# Sequential Mutation of a Nanobody against a STAS Domain-Containing Protein

The target is a STAS domain-containing protein from a Solirubrobacterales bacterium; the sequence below may be one domain of it. STAS domains are named after sulfate transporters and anti-sigma factor antagonists.

Target sequence: MSLADVQITLVPNAVIARVTGEVDMSNAEDVGATVIKATPTEAQGVVLDLSGVEYLDSAGIYVIYGMRSSLQARGQTLILVIPPASPVHDSLRLAGAERPGEVAEAVDEAVAIFDSAPPPGA

The binder is a nanobody of 117 residues. Like the target, it is numbered sequentially along the chain shown.

Starting design: EVQLVESGGGLVQTGGSLRLSCTASGSISSFVMMGWYRQVPGTQYELVAGIPIDGGTFYEDSVKGRFTISRDNAKNTLYLQMNSLKPEDTGMYYCAGLDLDTWDMSWGQGTQVTVSS

Predicted complex (target, then binder):
């Protein structure tokens, strides 16, 4: 029985990865691997939607930093969606809050960040 | 394909110290993250400490202030300094790394740490 699920949705400039449930050391690497492996190299980045996450420990935070580093090495951006009412809001905000423009309160806000990016080589 | 080999485990008294080493057959800069995991047989693997290629180190709450993870890229080696050891730190300790591009996990074969009372 999985403690967390990952739902991937492709949009024109980004991947929306919605995570639900509890993320801990038993599944955190698998969550990260699912997202990274689903992200095309031509995408501008990933919207990691954490609005459905009920629990997140240090392993989950470690994996979020790893995802950011892997995407950054490809020239891609990780945007975290963390609603203010989320039960993990404070710990997730500290993990991502020091990078303005890379945290959003809703998926539509995060996607809009990628829609404003200049086109490559044009 | 990158092999990881742990060393430095052993038997130590409560309050003692050990330094674990993990030597890679290739460059450890190819890993986005490296870490130390531990397991008592019949239990889940527990992330003890992690060190991403960029950013700060992470520690499981029960080891904060006692354990220090570090890496030496020139020597392709990851370290775990373990101080103030307790019987509950007993377990098999594994070095692991996540590939930057594929996120495939490479694991060592483990080194036993046993802390006697």
């Amino acid at each position: 029985m999985s403690l967390a699920d990952v739902q991937i949705t492709l949009v024109p400039n980004a991947v929306i990865a919605r995570v639900t449930g509890e993320v801990d050391m038993s599944n955190a690497e698998d969550v990260g691997a699912t997202v990274i492996k689903a992200t095309p190299t031509e995408a501008q980045g990933v919207v990691l939607d954490l609005s459905g996450v009920e629990y997140l420990d240090s392993a989950g935070i470690y994996v979020i930093y790893g995802m950011r580093s892997s995407l950054q090495a490809r020239g891609q951006t990780l945007i975290l969606v963390i609603p203010p009412a989320s039960p993990v809001h404070d710990s997730l905000r500290l993990a991502g809050a020091e990078r303005p423009g890379e945290v959003a309160e809703a998926v539509d806000e995060a996607v809009a960040i990628f829609d404003s990016a200049p086109p490559p080589g044009a | 394909e990158v092999q990881l080999v742990e060393s430095g485990g052993g038997l130590v008294q409560t309050g003692g110290s050990l330094r674990l080493s993990c030597t890679a057959s290739g460059s450890i800069s190819s890993f986005v993250m490296m870490g130390w995991y531990r397991q008592v047989p019949g239990t889940q693997y527990e992330l003890v400490a992690g060190i991403p290629i960029d950013g700060g180190t992470f520690y499981e709450d029960s080891v904060k202030g006692r354990f220090t993870i570090s890496r030496d890229n020139a020597k392709n080696t990851l370290y775990l300094q373990m101080n103030s050891l307790k019987p509950e730190d007993t377990g098999m300790y594994y070095c692991a790394g996540l590939d930057l591009d594929t996120w495939d996990m490479s694991w060592g074969q483990g080194t036993q740490v046993t802390v006697s009372s």

Structures and effects on binding alike come from computational prediction; they are plausible estimates, and nothing here has been measured. For the starting design, the model does not settle on a trustworthy placement against the target, so no contact can be assigned to any of its residues. Each mutant below is built on the running best, which at first is this starting design.

## 1. M33L/D101L

M33 lies in CDR1 and D101 in CDR3; neither has a dependable target contact in the running best. M33L exchanges one hydrophobic side chain for another, while D101L replaces a negative charge with a greasy group. Together they are predicted to destabilize the complex, and the starting design is kept. The mutant's placement is also uncertain. Loss of the acid at 101 may contribute, but the pair cannot be separated.

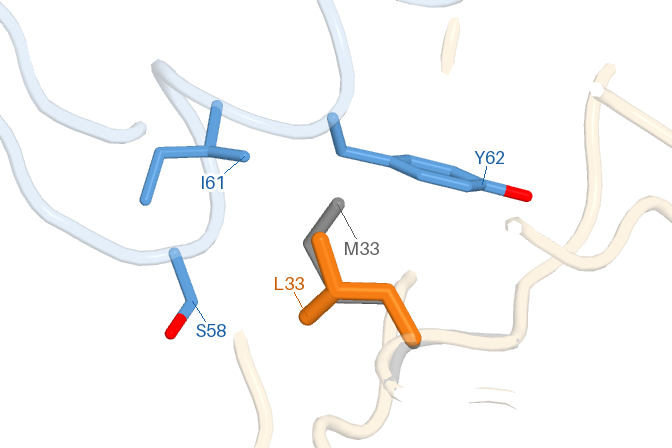
M33L, with the old binder laid onto the new pose, near target residues S58, I61 and Y62; the old side chain is gray, the new one orange and the target's residues blue. The close-ups each come from a single predicted structure, whose polar contacts are dashed; the description keeps to bonds found in a majority of the models.

## 2. M33T/L98Y

Position 33 changes again, this time to a small polar threonine, alongside L98Y in CDR3, which brings in a larger aromatic ring with a hydroxyl. The old residues have no reliable contacts. The model predicts that this mutant, too, destabilizes the complex, so neither mutation is kept. No trustworthy contacts appear for T33 or Y98, and the structure offers no explanation.

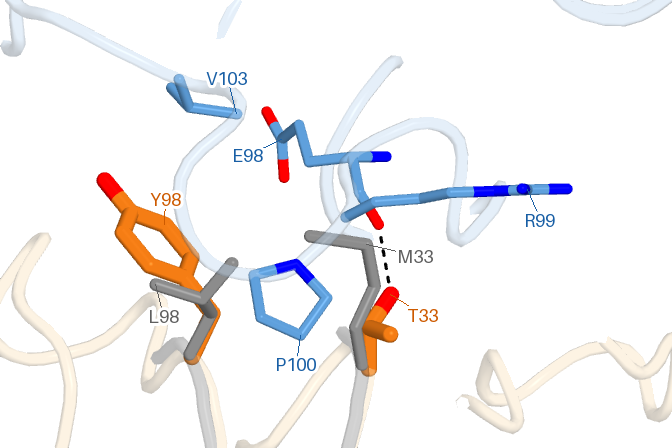
M33T and L98Y, with the old binder laid onto the new pose, near target residues E98, R99, P100 and V103.

## 3. F58R/T102R

F58, at the end of CDR2, is a large aromatic residue; T102, in CDR3, is small and polar. Neither can be placed confidently against the target. Both become arginine, adding two positive charges. The double mutant is predicted to destabilize the complex, and the running best stands. The new arginines have no dependable partners either. Trading an aromatic ring for a charge at 58 may be costly, though T102R could be equally responsible.

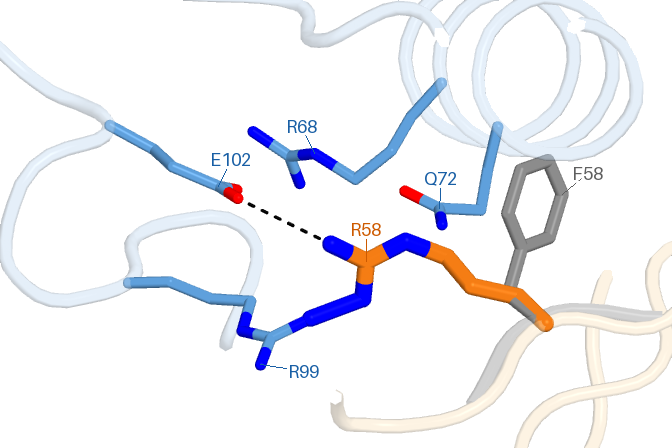
F58R, with the old binder laid onto the new pose, near target residues R68, Q72, R99 and E102.

## 4. G50R/F58Y

G50 opens CDR2 and has no side chain; G50R puts a long, charged one there. F58Y is much gentler, keeping the ring and adding a hydroxyl. Neither original residue has an assignable contact. Again the complex is predicted to be destabilized, and both mutations are dropped. With the new pose also unsettled, the bulk and charge of R50 are a possible cause, not an established one.

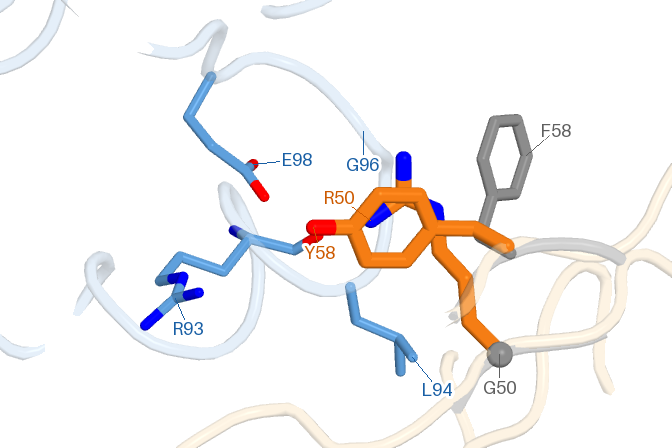
G50R and F58Y, with the old binder laid onto the new pose, near target residues R93, L94, G96 and E98.

## 5. L98E/D101E

Both mutations fall in CDR3. L98E turns a hydrophobic residue into an acid, whereas D101E keeps the negative charge and lengthens the side chain. What the old residues touch is unknown. Predicted stability is about the same as that of the running best, which therefore remains in place. The contacts of E98 and E101 are equally unclear, so it cannot be said whether both mutations are neutral or whether two effects cancel.

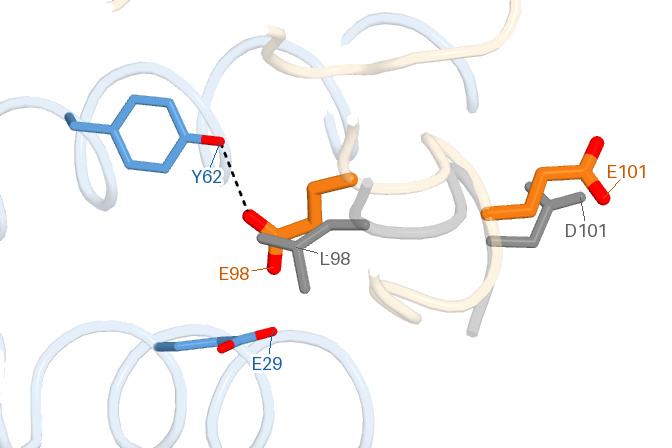
L98E and D101E near target residues E29 and Y62.

## 6. V32H/T102Y

In CDR1, V32H replaces a compact hydrophobic residue with a larger, more polar ring. In CDR3, T102Y adds an aromatic side chain. The originals have no contacts that can be trusted. This combination is predicted to destabilize the complex and is not carried forward. H32 and Y102 gain no clear partners, and the model does not show which of them does the harm.

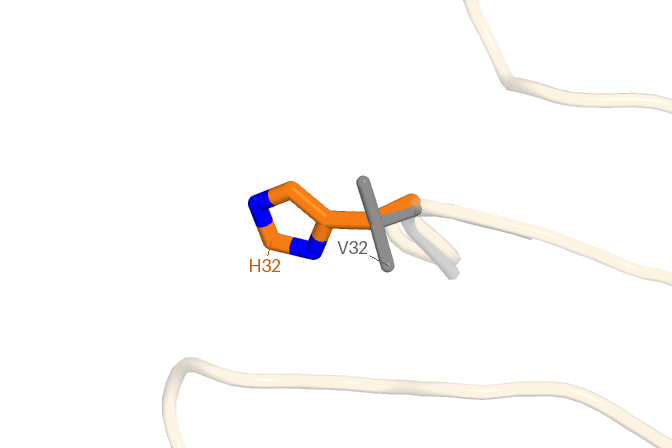
V32H, with the old binder laid onto the new pose; no target residue is close enough to be drawn.

## 7. F58Q/T102Y

T102Y returns, now with F58Q, which swaps the CDR2 aromatic for an uncharged polar side chain. As before, the surroundings of F58 and T102 are unresolved. The prediction is once more a destabilized complex, and the running best is unchanged. Q58 and Y102 have no reliable contacts. Losing hydrophobic surface at 58 is a plausible contributor, but T102Y comes with it.

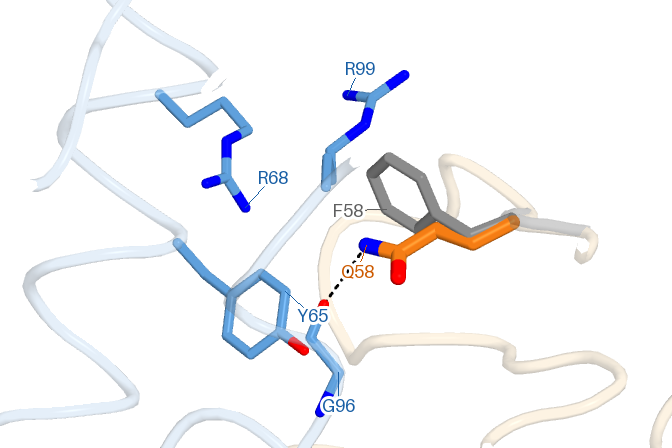
F58Q, with the old binder laid onto the new pose, near target residues Y65, R68, G96 and R99.

## 8. I51V/L98P

I51V trims a hydrophobic side chain in CDR2 by one carbon. L98P places a proline, which restricts the backbone, in CDR3. Neither old residue has a confident contact. Relative to the running best, the mutant is predicted to destabilize the complex, so I51 and L98 stay. The new residues cannot be placed reliably. Proline's rigidity is the more obvious suspect, but this is only an inference.

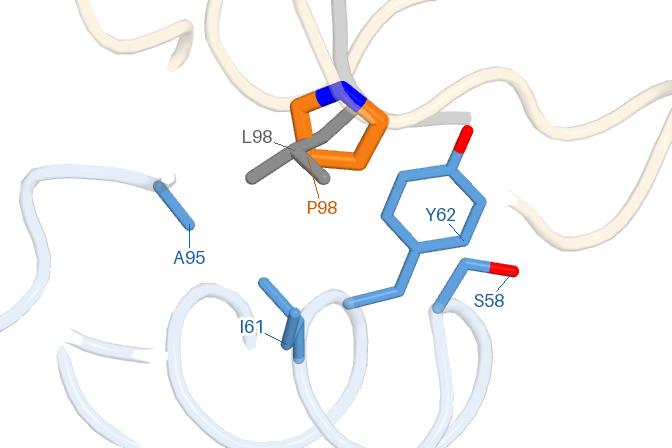
L98P, with the old binder laid onto the new pose, near target residues S58, I61, Y62 and A95.

## 9. I51T/P52V

These neighbors sit in CDR2, still without dependable contacts in the running best. I51T makes a hydrophobic residue polar; P52V replaces a rigid proline with a branched hydrophobic residue. The pair is predicted to stabilize the complex by a large margin, and both mutations are carried forward. The binder now settles on a helical surface of the target: the backbone of T51 hydrogen-bonds to Y62, and V52 lies against Y62 and Y65. Valine's hydrophobic side chain suits those tyrosines, although the gain belongs to the pair.

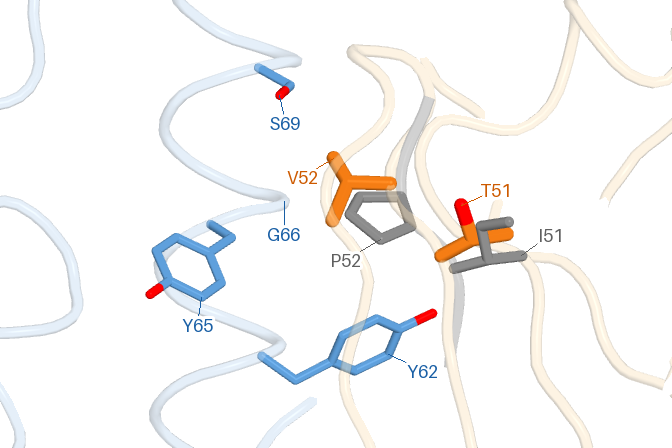
P52V and I51T near target residues Y62, Y65, G66 and S69.

## 10. D54S/F58R

With a pose available, contacts can be read. In CDR2 of the running best, D54 hydrogen-bonds to target S69, and F58 rests on S58 and Y62. D54S shortens the side chain and removes its charge; F58R replaces the ring with a positive charge. The mutant is predicted to destabilize the complex severely, and neither mutation is kept. The confident placement disappears. Arginine is probably a poor substitute for phenylalanine beside Y62, but the share due to D54S is unknown.

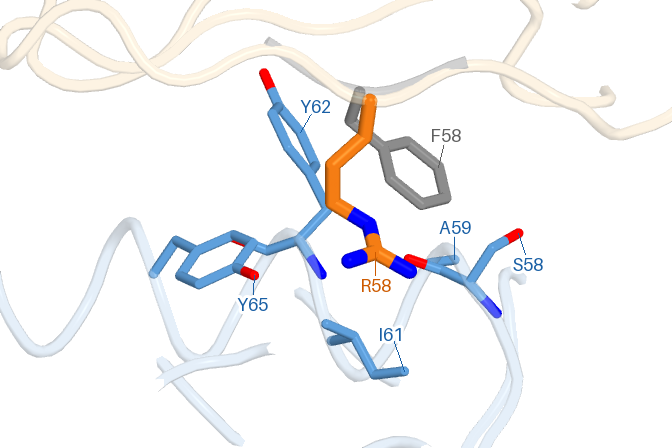
F58R, with the variant laid onto the earlier design's pose, near target residues S58, A59, I61, Y62 and Y65.

## 11. V32W/D54E

V32, in CDR1, nestles against target residues G66, S69 and S70, while D54 hydrogen-bonds to S69. V32W greatly enlarges the first side chain; D54E keeps the charge of the second but extends it. A large predicted destabilization of the complex follows, so V32 and D54 remain. No trustworthy contacts survive. Tryptophan may simply be too big for the place valine occupies, yet the longer acid could also contribute.

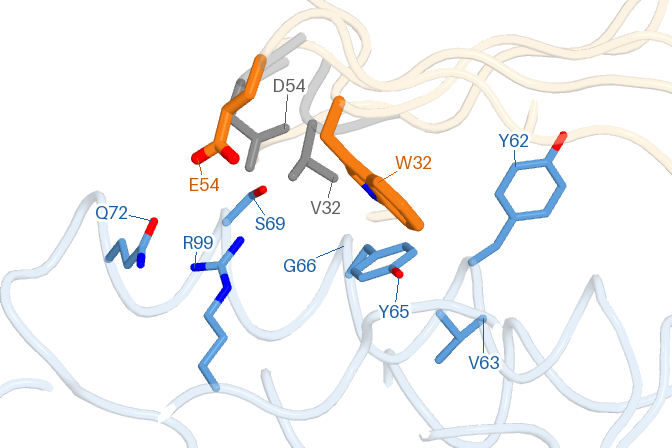
V32W and D54E near target residues Y62, V63, Y65, G66, S69, Q72 and R99.

## 12. M33L/T57W

M33 makes hydrophobic contact with target Y62, V63 and G66. T57, in CDR2, has no steady contact. M33L retains the hydrophobic character, and T57W introduces a large aromatic side chain. Together they are predicted to stabilize the complex, and both join the running best. L33 keeps the same three neighbors, while W57 only grazes Y62. These modest differences do not account for the gain, nor do they show which mutation provides it.

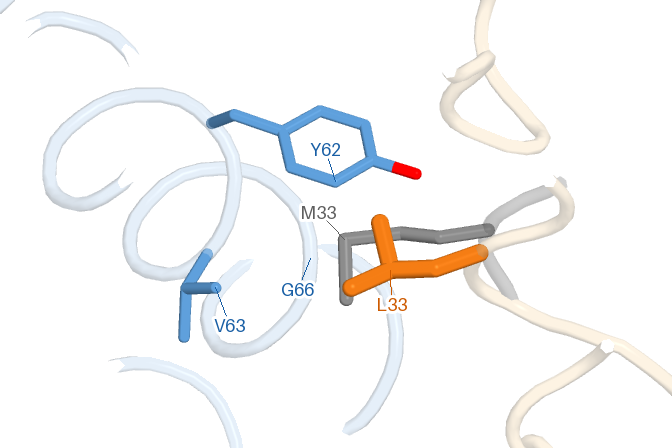
M33L near target residues Y62, V63 and G66.

## 13. T51I/F58N

T51I restores the original isoleucine at a position whose backbone hydrogen-bonds to Y62. F58N replaces the phenylalanine that covers S58, A59 and Y62 with a small polar residue. This mutant is predicted to destabilize the complex strongly, and T51 and F58 are retained. The placement becomes unreliable. Asparagine offers little hydrophobic surface to Y62, which may matter, but the return to isoleucine cannot be excluded as a cause.

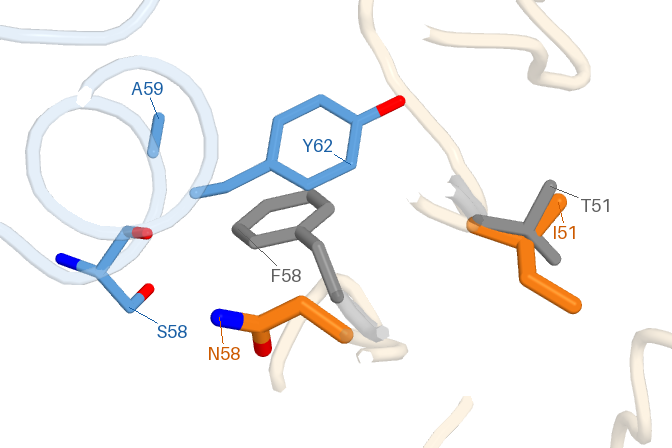
F58N and T51I, with the variant laid onto the earlier design's pose, near target residues S58, A59 and Y62.

## 14. D54V/L100N

D54 again contributes its hydrogen bond to S69. L100, in CDR3, lies against S70 and A73 and also hydrogen-bonds to S70 through its backbone. D54V removes a charge, and L100N makes a hydrophobic side chain polar. The predicted result is a heavily destabilized complex, leaving the running best intact. The pose is lost with both mutations present. Valine cannot replace the aspartate's side-chain hydrogen bond, a likely but unisolated part of the cost.

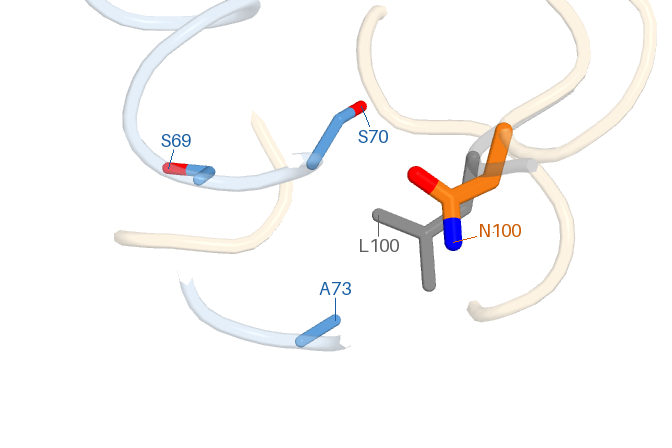
L100N, with the variant laid onto the earlier design's pose, near target residues S69, S70 and A73.

## 15. L33W/G50W

L33 sits among target residues Y62, V63 and G66, and G50 makes only slight contact with Y62. Both become tryptophan, the largest natural side chain. The complex is predicted to be destabilized by a wide margin, and neither mutation is adopted. No confident contacts remain. Excess bulk is the simplest inference: the site accommodates leucine at 33 and no side chain at 50, though either tryptophan alone might be tolerated.

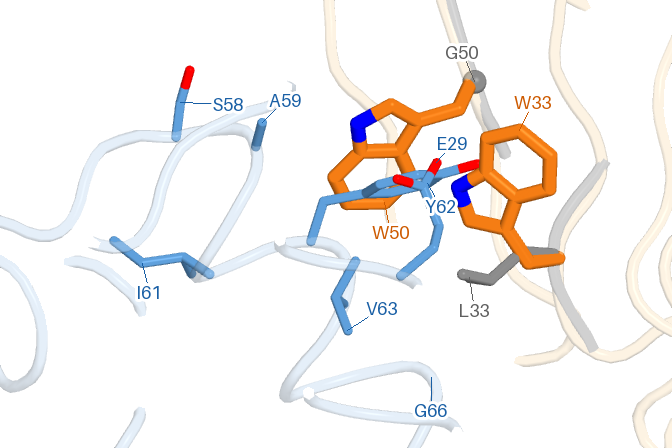
L33W and G50W, with the variant laid onto the earlier design's pose, near target residues E29, S58, A59, I61, Y62, V63 and G66.

## 16. I53S/M105H

I53, in CDR2, lightly brushes S69, and M105, in CDR3, does the same to E29. I53S and M105H make both positions polar. The mutant is predicted to leave the complex about as stable as before, so the originals stay. S53 now hydrogen-bonds to S69, and H105 both hydrogen-bonds to E29 and lies against it. D54 gains a salt bridge with R68 but gives up its hydrogen bond to S69, and D104 loses its salt bridge with K37. These gains and losses may offset one another.

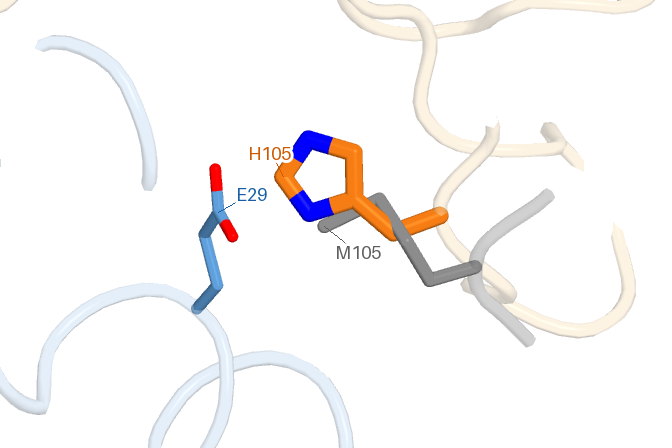
M105H near target residue E29.

## 17. S29L/L98I

S29, in CDR1, has no steady target contact; L98, in CDR3, lies against E29 of the target. S29L replaces a small polar residue with a hydrophobic one, and L98I merely rearranges the branching of a side chain of equal size. The pair is predicted to stabilize the complex, and both mutations are carried forward. L29 still has no steady contact, and I98 keeps its place beside E29. The contacts therefore do not explain the improvement.

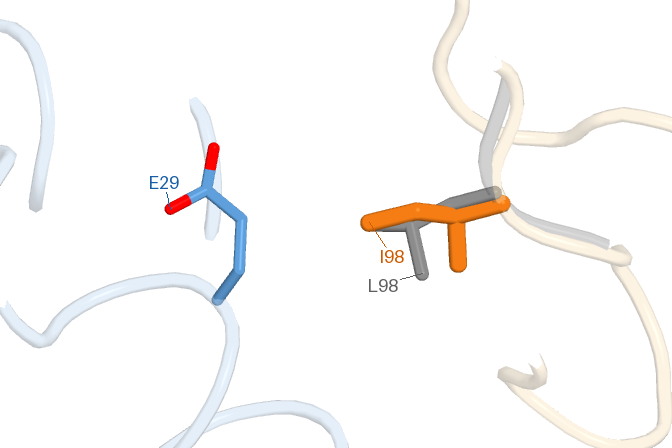
L98I near target residue E29.

## 18. D101E/D104E

The backbone of D101 hydrogen-bonds to R74, and D104 forms a salt bridge with K37. Both CDR3 aspartates become glutamate, which preserves charge and adds length. Predicted stability hardly moves, and the running best is retained. E104 keeps the salt bridge, as its unchanged charge would suggest. E101 exchanges its backbone hydrogen bond for faint contact with I36 and R74. Elsewhere, L47 gains contact with A59, while T51 loses its backbone hydrogen bond to Y62.

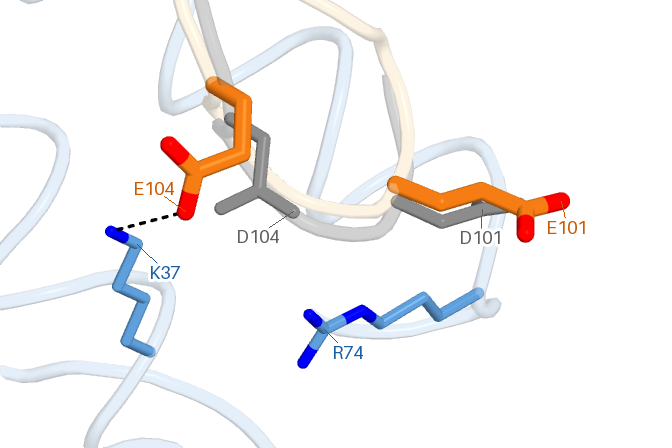
D101E and D104E near target residues K37 and R74.

## 19. T51D/D104N

T51 holds its backbone hydrogen bond to Y62, and D104 its salt bridge with K37. T51D introduces a negative charge in CDR2; D104N removes one from CDR3. The two are predicted to destabilize the complex profoundly, and both are rejected. The reliable pose vanishes. Neutral asparagine cannot form the salt bridge with K37, a reasonable partial explanation, but the new charge at 51 may be just as important.

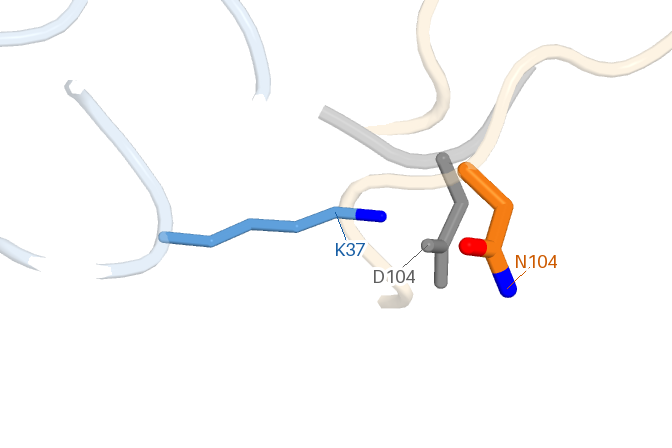
D104N, with the variant laid onto the earlier design's pose, near target residue K37.

## Final design

The overall best combines S29L, M33L, I51T, P52V, T57W and L98I. It is predicted to stabilize the complex far more than the starting design does, with a moderately confident interface.

Final design: EVQLVESGGGLVQTGGSLRLSCTASGSILSFVLMGWYRQVPGTQYELVAGTVIDGGWFYEDSVKGRFTISRDNAKNTLYLQMNSLKPEDTGMYYCAGIDLDTWDMSWGQGTQVTVSS

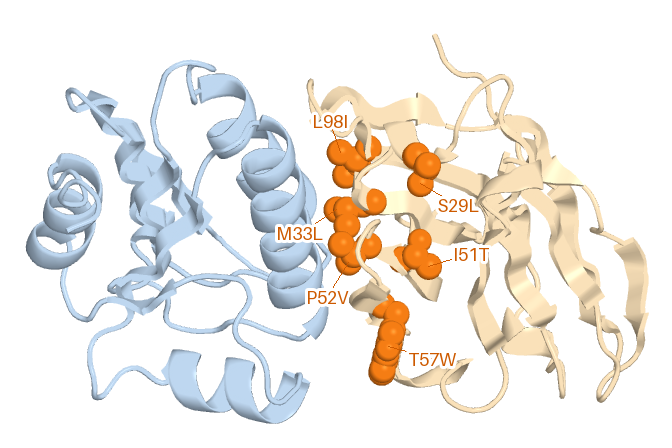
The whole final complex, with the target in pale blue, the binder in pale orange and the side chains that differ from the start as orange spheres.

## What this target wants from a binder

The predicted site is a largely helical surface with Y62 near its center. The predictions favor hydrophobic side chains of fitting size around it: leucine at 33, valine at 52 and phenylalanine at 58. Every mutant that alters F58, whether to arginine, tyrosine, glutamine or asparagine, scores worse, though always with a second mutation. W103 makes the broadest contact, reaching from G32 to S70, and is never varied; keeping it is prudent rather than proven.

Around this core, the predictions favor acids at two positions. D54 hydrogen-bonds to S69, and its replacement by serine, glutamate or valine always accompanies a large loss. D104 pairs with K37; glutamate appears tolerable there, while asparagine appears in a failing pair. V32 and L100 contact the neighboring G66-to-A73 stretch, where compact hydrophobic residues look suitable.

Some positions seem more forgiving. At 98, isoleucine belongs to a favorable pair and glutamate to a neutral one, whereas tyrosine and proline occur in unfavorable pairs. D101E appears twice without clear harm, and I53S/M105H is also neutral.

The predictions advise against large side chains at G50 and V32, tryptophan at 33, and loss of the aromatic ring at 58. At 51, threonine is favored over isoleucine, valine and aspartate. Because every mutant carries two mutations, these are preferences to test one at a time, not settled rules.